Target: the DUF1798 domain-containing protein from Staphylococcus: MDTMLINDLINELHTIEDRYNIVKNSETNYDFYEVVYPYSQAIDTKLENLIKLKPQIIQLSYMNANKFDLLIKSYKELSVDCHFYRTSKKLFNEKLKAVNYDLNYIYQTIEG

Starting nanobody, numbered sequentially along the chain: EVQLVESGGGLVQAGGSLRLSCVASGIILSLHSIAWYRQPPGNERDWVATIDRYATKYADSVKGRFTVSRDNAKNTLYLQMNSLEPEDTATYYCWDARSDIWGQGTLVTVSS

Backbone model:
């Protein structure tokens, strides 16, 4: 199972977090067509590759199909929502922590 | 610890150009979202520009005149300022979105 993809997705959460911090500090949104759309497309491609690993990932003790599907949905939402001032700080941070936790669980369990 | 040190400020005539530098330690600039802000005399800080791994973003007031760039080998961010106007007079700061660390600033004065 390819752990490089999972590690890449973990590291990419830093860009998502940074963009959200920029948006909140500048009180300006990112441009949808110049920035958000190309970024979300790149993330979707990475997530499509992770989805190919779903049969193996859902066999891990603390994973199942519903948890995996929520992880994918949440990552997609973060990749868009980080670009907008209207995004709730509490809800964004809760989702970011949850996605980070799940990805690190998968990564550590596969490495181990 | 994260440190950001701006330099390159000074006195310049209207219509002139100036290049600011932001040297970082404790982080790898190319992996972070970094922003330039400015504080005109007697006013609040205003966002100027942002750079991350994928994109740059500029405030409308500086589009076409200012360019942000990065030298990864020197861990240094640049702000090239062209066609300067008296309204550009400010102390310029760089800011790391991930650590919420500000530099000490460099003063730019544009005379008419």
């Amino acid at each position: 199972m390819d752990t490089m993809l999972i590690n890449d997705l973990i590291n990419e959460l830093h860009t998502i977090e940074d963009r959200y911090n920029i948006v909140k500090n500048s009180e300006t949104n990112y441009d949808f067509y110049e920035v958000v759309y190309p970024y979300s497309q790149a993330i979707d491609t990475k997530l499509e590759n992770l989805i190919k690993l779903k049969p193996q990932i859902i066999q891990l003790s603390y994973m199942n199909a519903n948890k995996f599907d929520l992880l994918i949905k949440s990552y997609k939402e973060l990749s868009v929502d980080c670009h907008f001032y209207r995004t709730s700080k509490k809800l964004f941070n809760e989702k970011l922590k949850a996605v980070n936790y799940d990805l690190n669980y998968i990564y550590q369990t596969i490495e181990g | 610890e994260v440190q950001l040190v701006e330099s390159g400020g000074g006195l310049v005539q209207a219509g002139g150009s100036l290049r600011l530098s932001c040297v970082a330690s404790g982080i790898i600039l190319s992996l972070h979202s970094i922003a330039w802000y400015r504080q005109p005399p007697g006013n609040e800080r205003d966002w100027v520009a942002t750079i991350d791994r994928y994109a740059t973003k500029y405030a409308d007031s500086v589009k076409g005149r200012f360019t942000v760039s990065r030298d990864n080998a020197k861990n240094t961010l640049y702000l090239q300022m062209n066609s300067l106007e008296p309204e550009d007079t400010a102390t310029y700061y760089c800011w790391d979105a991930r650590s919420d660390i500000w530099g000490q600033g460099t003063l730019v004065t544009v005379s008419s």

All structures here are computer models, and the effects on binding are predicted from them rather than measured.

## Variant 1

Problem: What do Ser33His in the nanobody's CDR1 and Ala97Tyr in its CDR3 do?

Solution: The variant ranks far worse than the starting design and has no reliable pose. Both original side chains are small and sit against target Asp18 and Ile22, so the rings probably lack room.

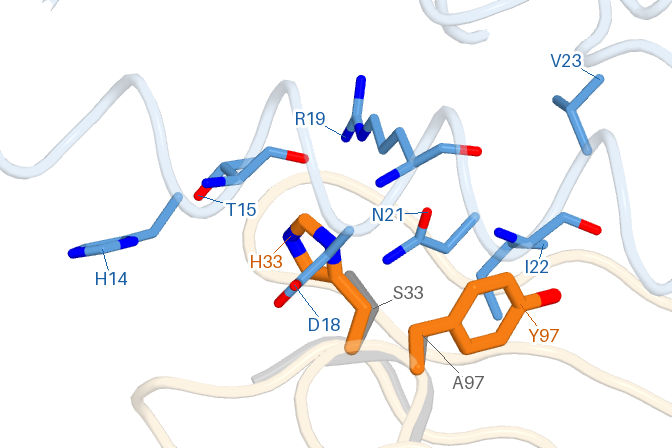
Ser33His and Ala97Tyr are overlaid on the earlier pose near target Asp18 and Ile22, with old side chains gray, new ones orange and target residues blue. Dashes in these pictures mark polar contacts in a single prediction; the text follows the consensus of the predictions, so the two can differ.

## Variant 2

Problem: How does Ser33Arg fare with Thr50Ile in CDR2?

Solution: Predicted binding diminishes sharply, and the model cannot place the nanobody with confidence. Ser33 and Thr50 both touch target Ile22. Arginine could in principle pair with target Asp18, but may be too long for this spot.

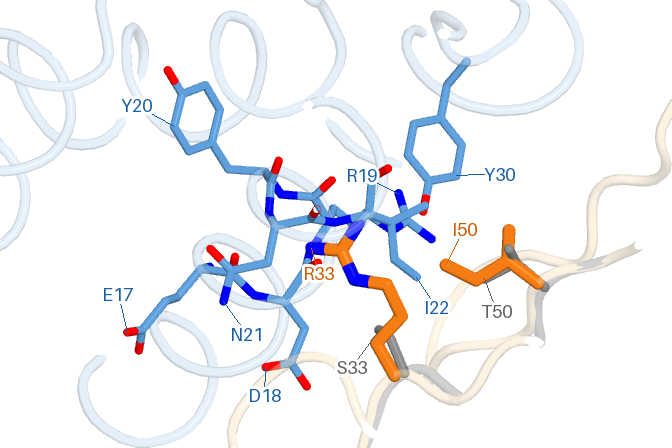
Ser33Arg and Thr50Ile are overlaid on the earlier pose near target Asp18 and Ile22.

## Variant 3

Problem: What follows from Thr50Glu, Tyr54Lys and Ala55Ser, all in CDR2?

Solution: This combination ranks far worse, with an uncertain pose. Tyr54 hydrogen-bonds to target Glu12 and rests against Thr15 and Tyr39, a fit lysine is unlikely to reproduce. Glu50 would also put a charge beside the target's nonpolar Ile22. Ala55 only grazes target Arg19.

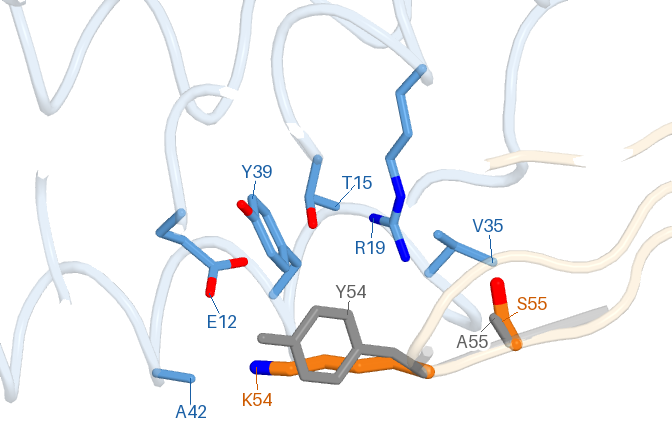
Tyr54Lys and Ala55Ser are overlaid on the earlier pose near target Glu12, Arg19 and Tyr39.

## Variant 4

Problem: What is the effect of Leu31Asn in CDR1 and Asp52Gly in CDR2?

Solution: The pair is predicted to diminish binding greatly, and no convincing pose emerges. Leu31 hardly reaches target Asp18, so the likelier cause is that glycine cannot make Asp52's salt bridge to target Arg19.

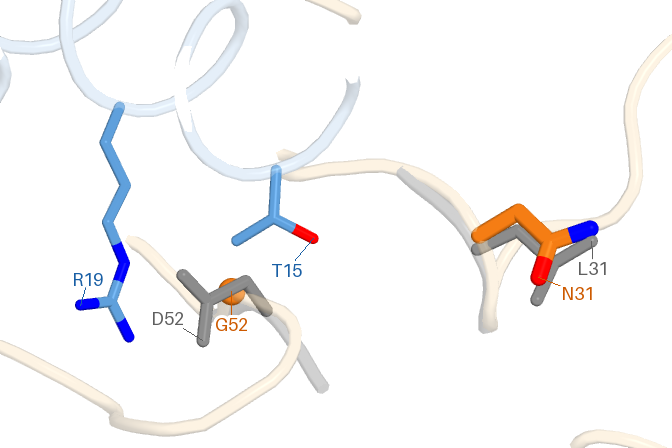
Asp52Gly and Leu31Asn are overlaid on the earlier pose near target Thr15 and Arg19.

## Variant 5

Problem: How do Ser33Glu and the CDR2 mutation Lys57Thr compare with the starting design?

Solution: They rank far worse and leave the pose unresolved. Glu33 would bring a negative charge up to target Asp18, probably repelling it. Threonine also seems too short for Lys57's hydrogen bonds to the target's Thr28 and Asn29.

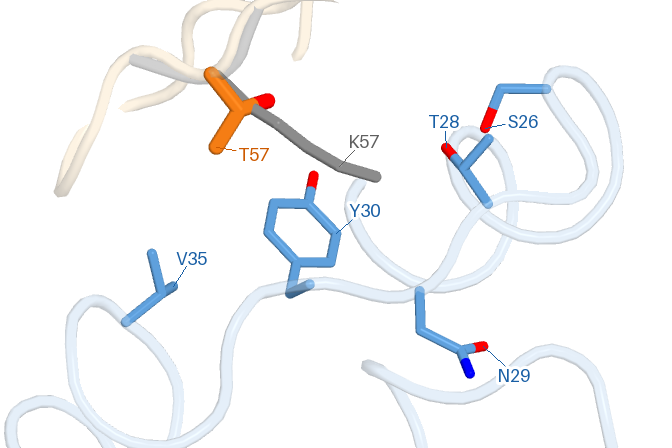
Lys57Thr is overlaid on the earlier pose near target Thr28, Asn29 and Tyr30.

## Variant 6

Problem: What happens with Arg53Lys and Lys57Asn in CDR2?

Solution: The variant ranks better and becomes the current lead. Where Arg53 only brushes target Glu12 and Thr15, Lys53 forms a salt bridge with Glu12. Asn57 still touches target Tyr30 but loses the hydrogen bonds to Thr28 and Asn29. Elsewhere, the binder's Tyr37 gains contact with target Ser26, while its Ser33 loses contact with target Ile22. The gains seem to outweigh the losses, though neither mutation is tested alone.

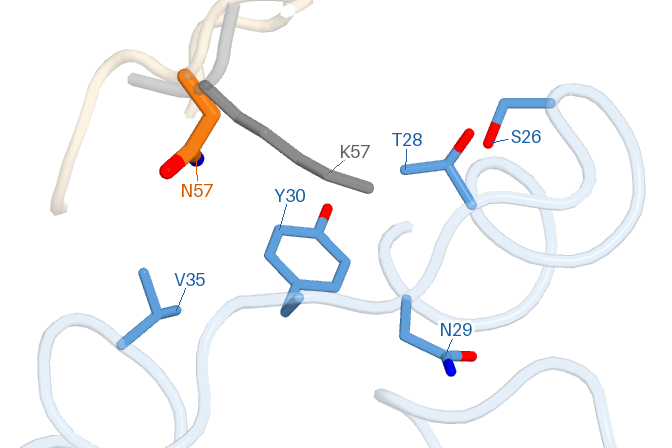
Lys57Asn is shown with target Thr28, Asn29 and Tyr30.

## Variant 7

Problem: Starting from the current lead, what do Ser33Ala and the CDR3 mutation Arg98Leu do?

Solution: They are predicted to diminish binding severely, leaving no trustworthy pose. Arg98 lies against target His14 and forms a salt bridge with Asp18, which Ser33 also hydrogen-bonds. Both replacements are nonpolar and may leave that acid short of partners.

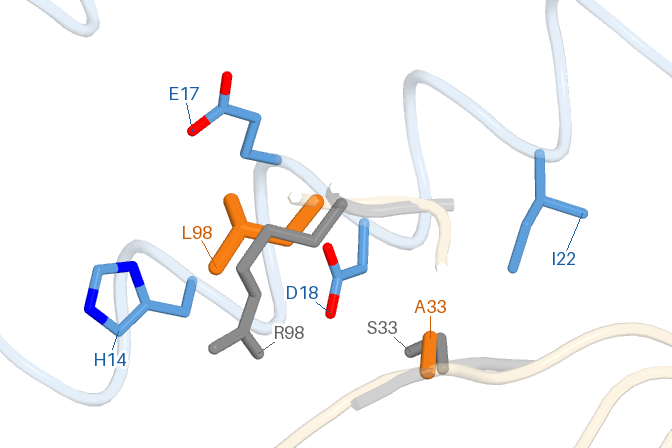
Arg98Leu and Ser33Ala are shown with target His14 and Asp18.

## Variant 8

Problem: Where do Ser33Gln and Tyr54Glu leave the design?

Solution: It ranks far worse than the current lead, with no dependable pose. Glu54 would remove the ring that covers target Thr15 and Tyr39 and set a like charge beside Glu12. Glutamine may also be crowded where Ser33 meets target Asp18.

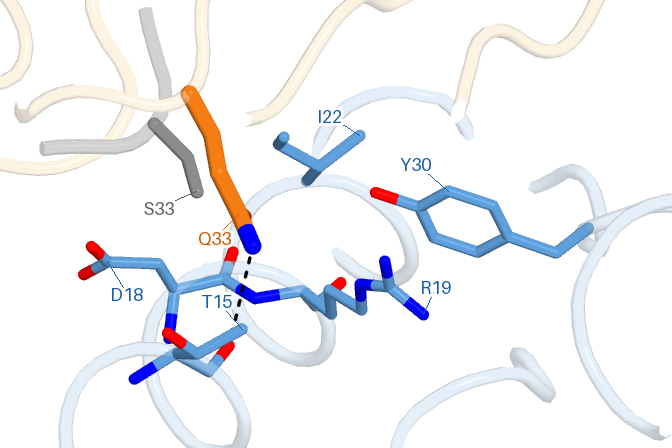
Ser33Gln is shown with target Asp18, Arg19 and Ile22.

## Variant 9

Problem: What comes of combining Ser33Lys with Ala97Thr?

Solution: Predicted binding diminishes steeply, and the placement is uncertain. Lysine complements the charge of target Asp18 but is much longer than Ser33. Branched threonine may also fit poorly where Ala97 nestles against target Asp18 and Ile22.

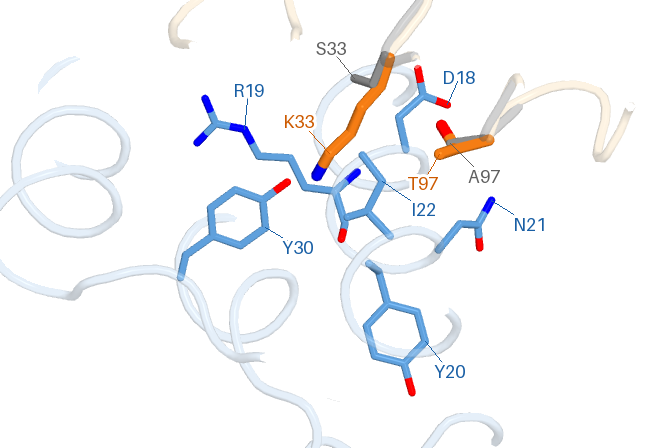
Ser33Lys and Ala97Thr are overlaid on the earlier pose near target Asp18, Asn21 and Ile22.

## Variant 10

Problem: And if Ser33Lys is paired with Ala97Tyr?

Solution: This too ranks far worse, without a credible pose. Added bulk beside target Asp18 may disturb the close approach that lets the backbones of Ser33 and Ala97 hydrogen-bond to target Asp18 and Asn21, respectively.

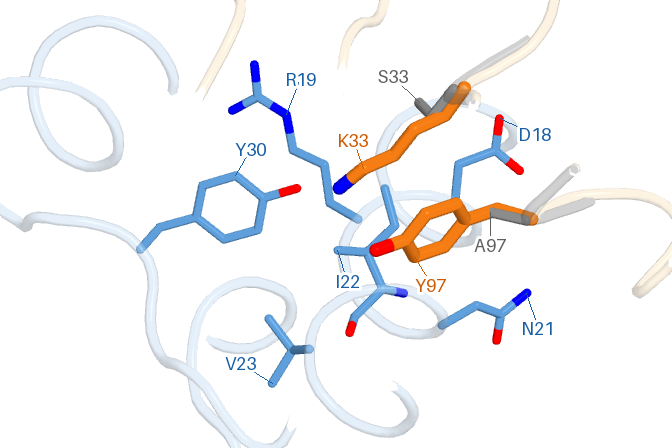
Ala97Tyr and Ser33Lys are overlaid on the earlier pose near target Asp18, Asn21 and Ile22.

## Variant 11

Problem: How does the current lead respond to Asn57Ile and Arg98Asn?

Solution: The mutations are predicted to diminish binding by a wide margin. Ile57 keeps contact with target Tyr30 and adds Val35. However, Asn98 offers only a backbone hydrogen bond to target Asp18, giving up arginine's salt bridge and its contact with His14, which probably contributes to the drop.

Other contacts shift too. The binder's Trp47 leaves target Thr28, its Lys53 nears the like charge of target Lys46, and its Lys63 gains a salt bridge with target Glu34.

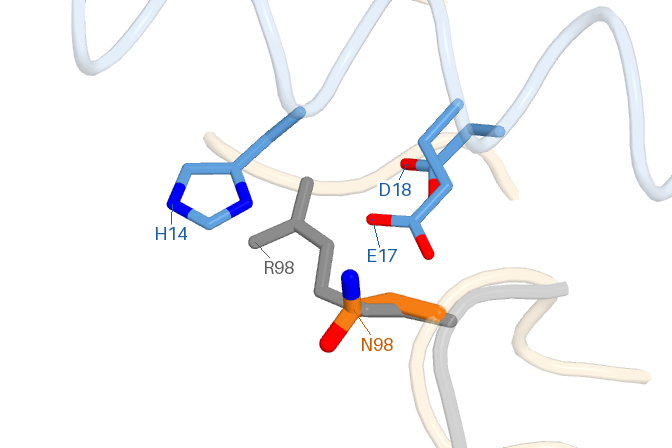
Arg98Asn is shown with target His14, Glu17 and Asp18.

## Variant 12

Problem: What do Ser33Tyr, Asp52Asn and Lys53Val do together?

Solution: The variant ranks far worse, and its pose cannot be pinned down. Neutral residues cannot keep the salt bridges from Asp52 to target Arg19 and from Lys53 to target Glu12. Tyr33 also brings bulk beside target Asp18, so several causes are plausible.

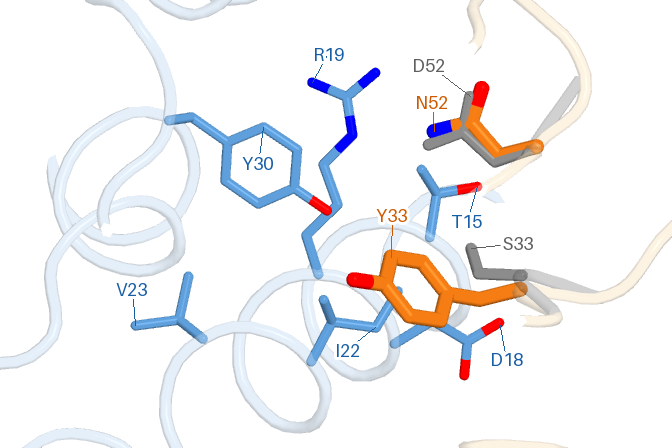
Ser33Tyr and Asp52Asn are overlaid on the earlier pose near target Asp18, Arg19 and Ile22.

## Variant 13

Problem: What is the effect of Leu31Asn and Ser33Gly in CDR1?

Solution: The pair is predicted to boost binding, and this variant becomes the current lead. Gly33 keeps the backbone hydrogen bond to target Asp18 while shedding serine's side-chain contacts with it. Asn31 skims Asp18, whereas Leu31 makes no lasting target contact. These contacts do not clearly explain the gain, though glycine may let the loop settle more comfortably.

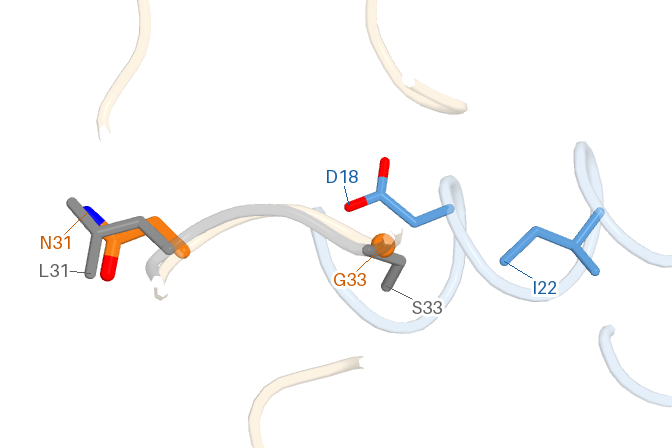
Ser33Gly and Leu31Asn are shown with target Asp18 and Ile22.

## Variant 14

Problem: How does the new lead fare with His32Arg in CDR1 and Lys53Arg?

Solution: The variant ranks worse. Either residue at position 32 makes only glancing contact with target Asp18, and either at position 53 forms a salt bridge with target Glu12. The contacts leave the decline unexplained.

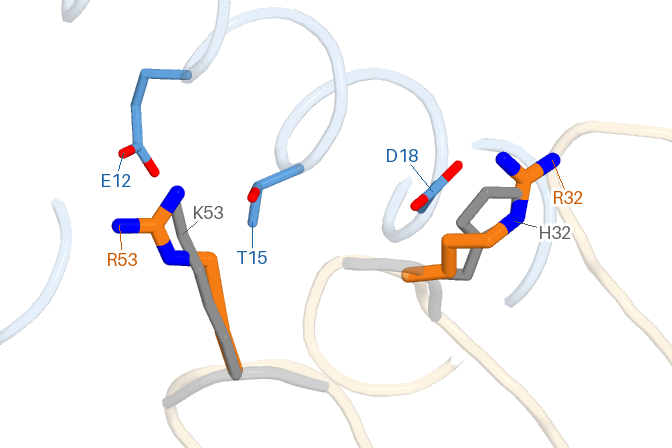
Lys53Arg and His32Arg are shown with target Glu12, Thr15 and Asp18.

## Variant 15

Problem: What happens with Ile34Met in CDR1 plus Ala55Val and Asn57Lys in CDR2?

Solution: Together they rank better and are carried forward as the current lead. Lys57 restores hydrogen bonds to target Thr28 and the Asn29 backbone while staying against Tyr30. Val55 lightly touches target Tyr30 and Val35 as well as Arg19, and Met34 just reaches target Ile22. The recovered bonds and extra nonpolar contact may both help, but their shares cannot be separated.

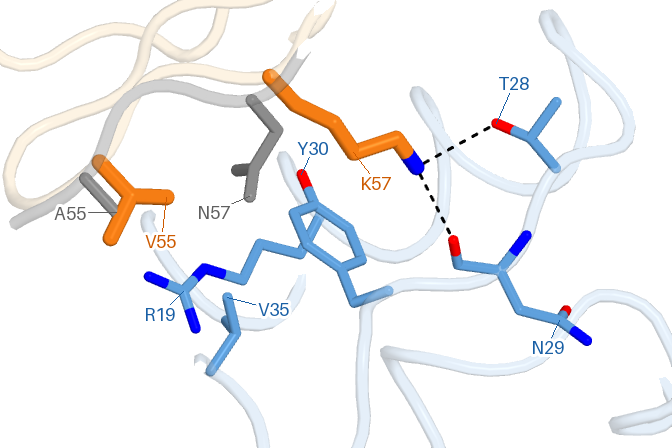
Asn57Lys and Ala55Val are shown with target Thr28, Asn29, Tyr30 and Val35.

## Variant 16

Problem: What do Asp52Glu and Arg98Glu do to the current lead?

Solution: They are predicted to diminish binding. Glu52 keeps the salt bridge to target Arg19, lies against Arg19 and Ile22, and hydrogen-bonds to Tyr30. Glu98, however, replaces a salt bridge to target Asp18 with a like charge, and the binder's Ala97 loses contact with target Ile22. The charge reversal probably outweighs any benefit from Glu52.

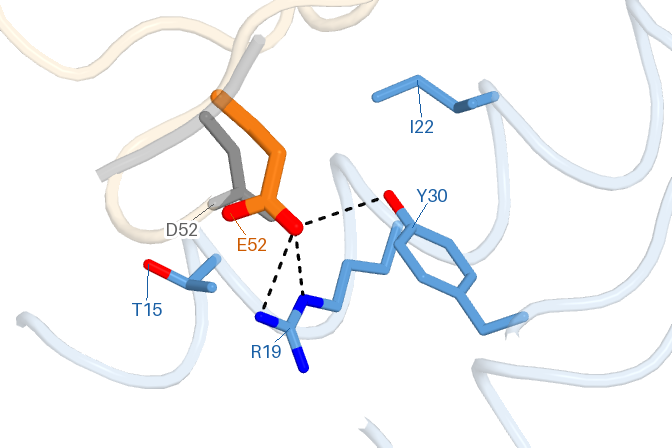
Asp52Glu is shown with target Arg19, Ile22 and Tyr30.

## What the target wants from a binder

Variant 15 is the best design overall, ranking far better than the start with a confidently modelled interface. It carries Leu31Asn, Ser33Gly, Ile34Met, Arg53Lys and Ala55Val, with Lys57 restored.

Final sequence: EVQLVESGGGLVQAGGSLRLSCVASGIILSNHGMAWYRQPPGNERDWVATIDKYVTKYADSVKGRFTVSRDNAKNTLYLQMNSLEPEDTATYYCWDARSDIWGQGTLVTVSS

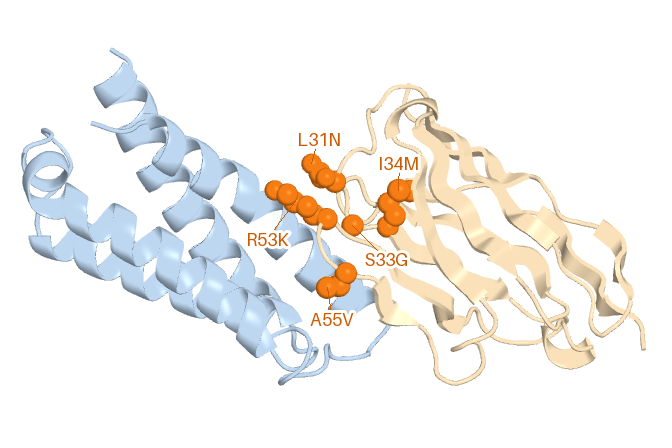
The final complex shows the target in pale blue, the binder in pale orange and side chains that differ from the start as orange spheres.

The predictions favor complementary charges along the target's helix: binder Lys53 facing Glu12, Asp52 facing Arg19, and Arg98 facing Asp18. They also favor small residues at binder positions 33 and 97, glycine and alanine in the best design, whose backbones hydrogen-bond to target Asp18 and Asn21.

Aromatic side chains carry much of the remaining modelled interface. Binder Tyr54 meets target Glu12, Thr15 and Tyr39. The binder's Trp95, Tyr37 and Trp47, never mutated here, spread over the target from Asn21 to Thr28. Binder Thr50 rests on target Ile22, and the long Lys57 reaches the target loop from Thr28 to Tyr30, although asparagine is tolerated in its place.

The predictions argue against bulk at binder positions 33 and 97, replacing Tyr54 with a charged residue, neutralizing Asp52, and removing or reversing the charge of Arg98. Because every variant combines mutations, these preferences are inferred from patterns across variants.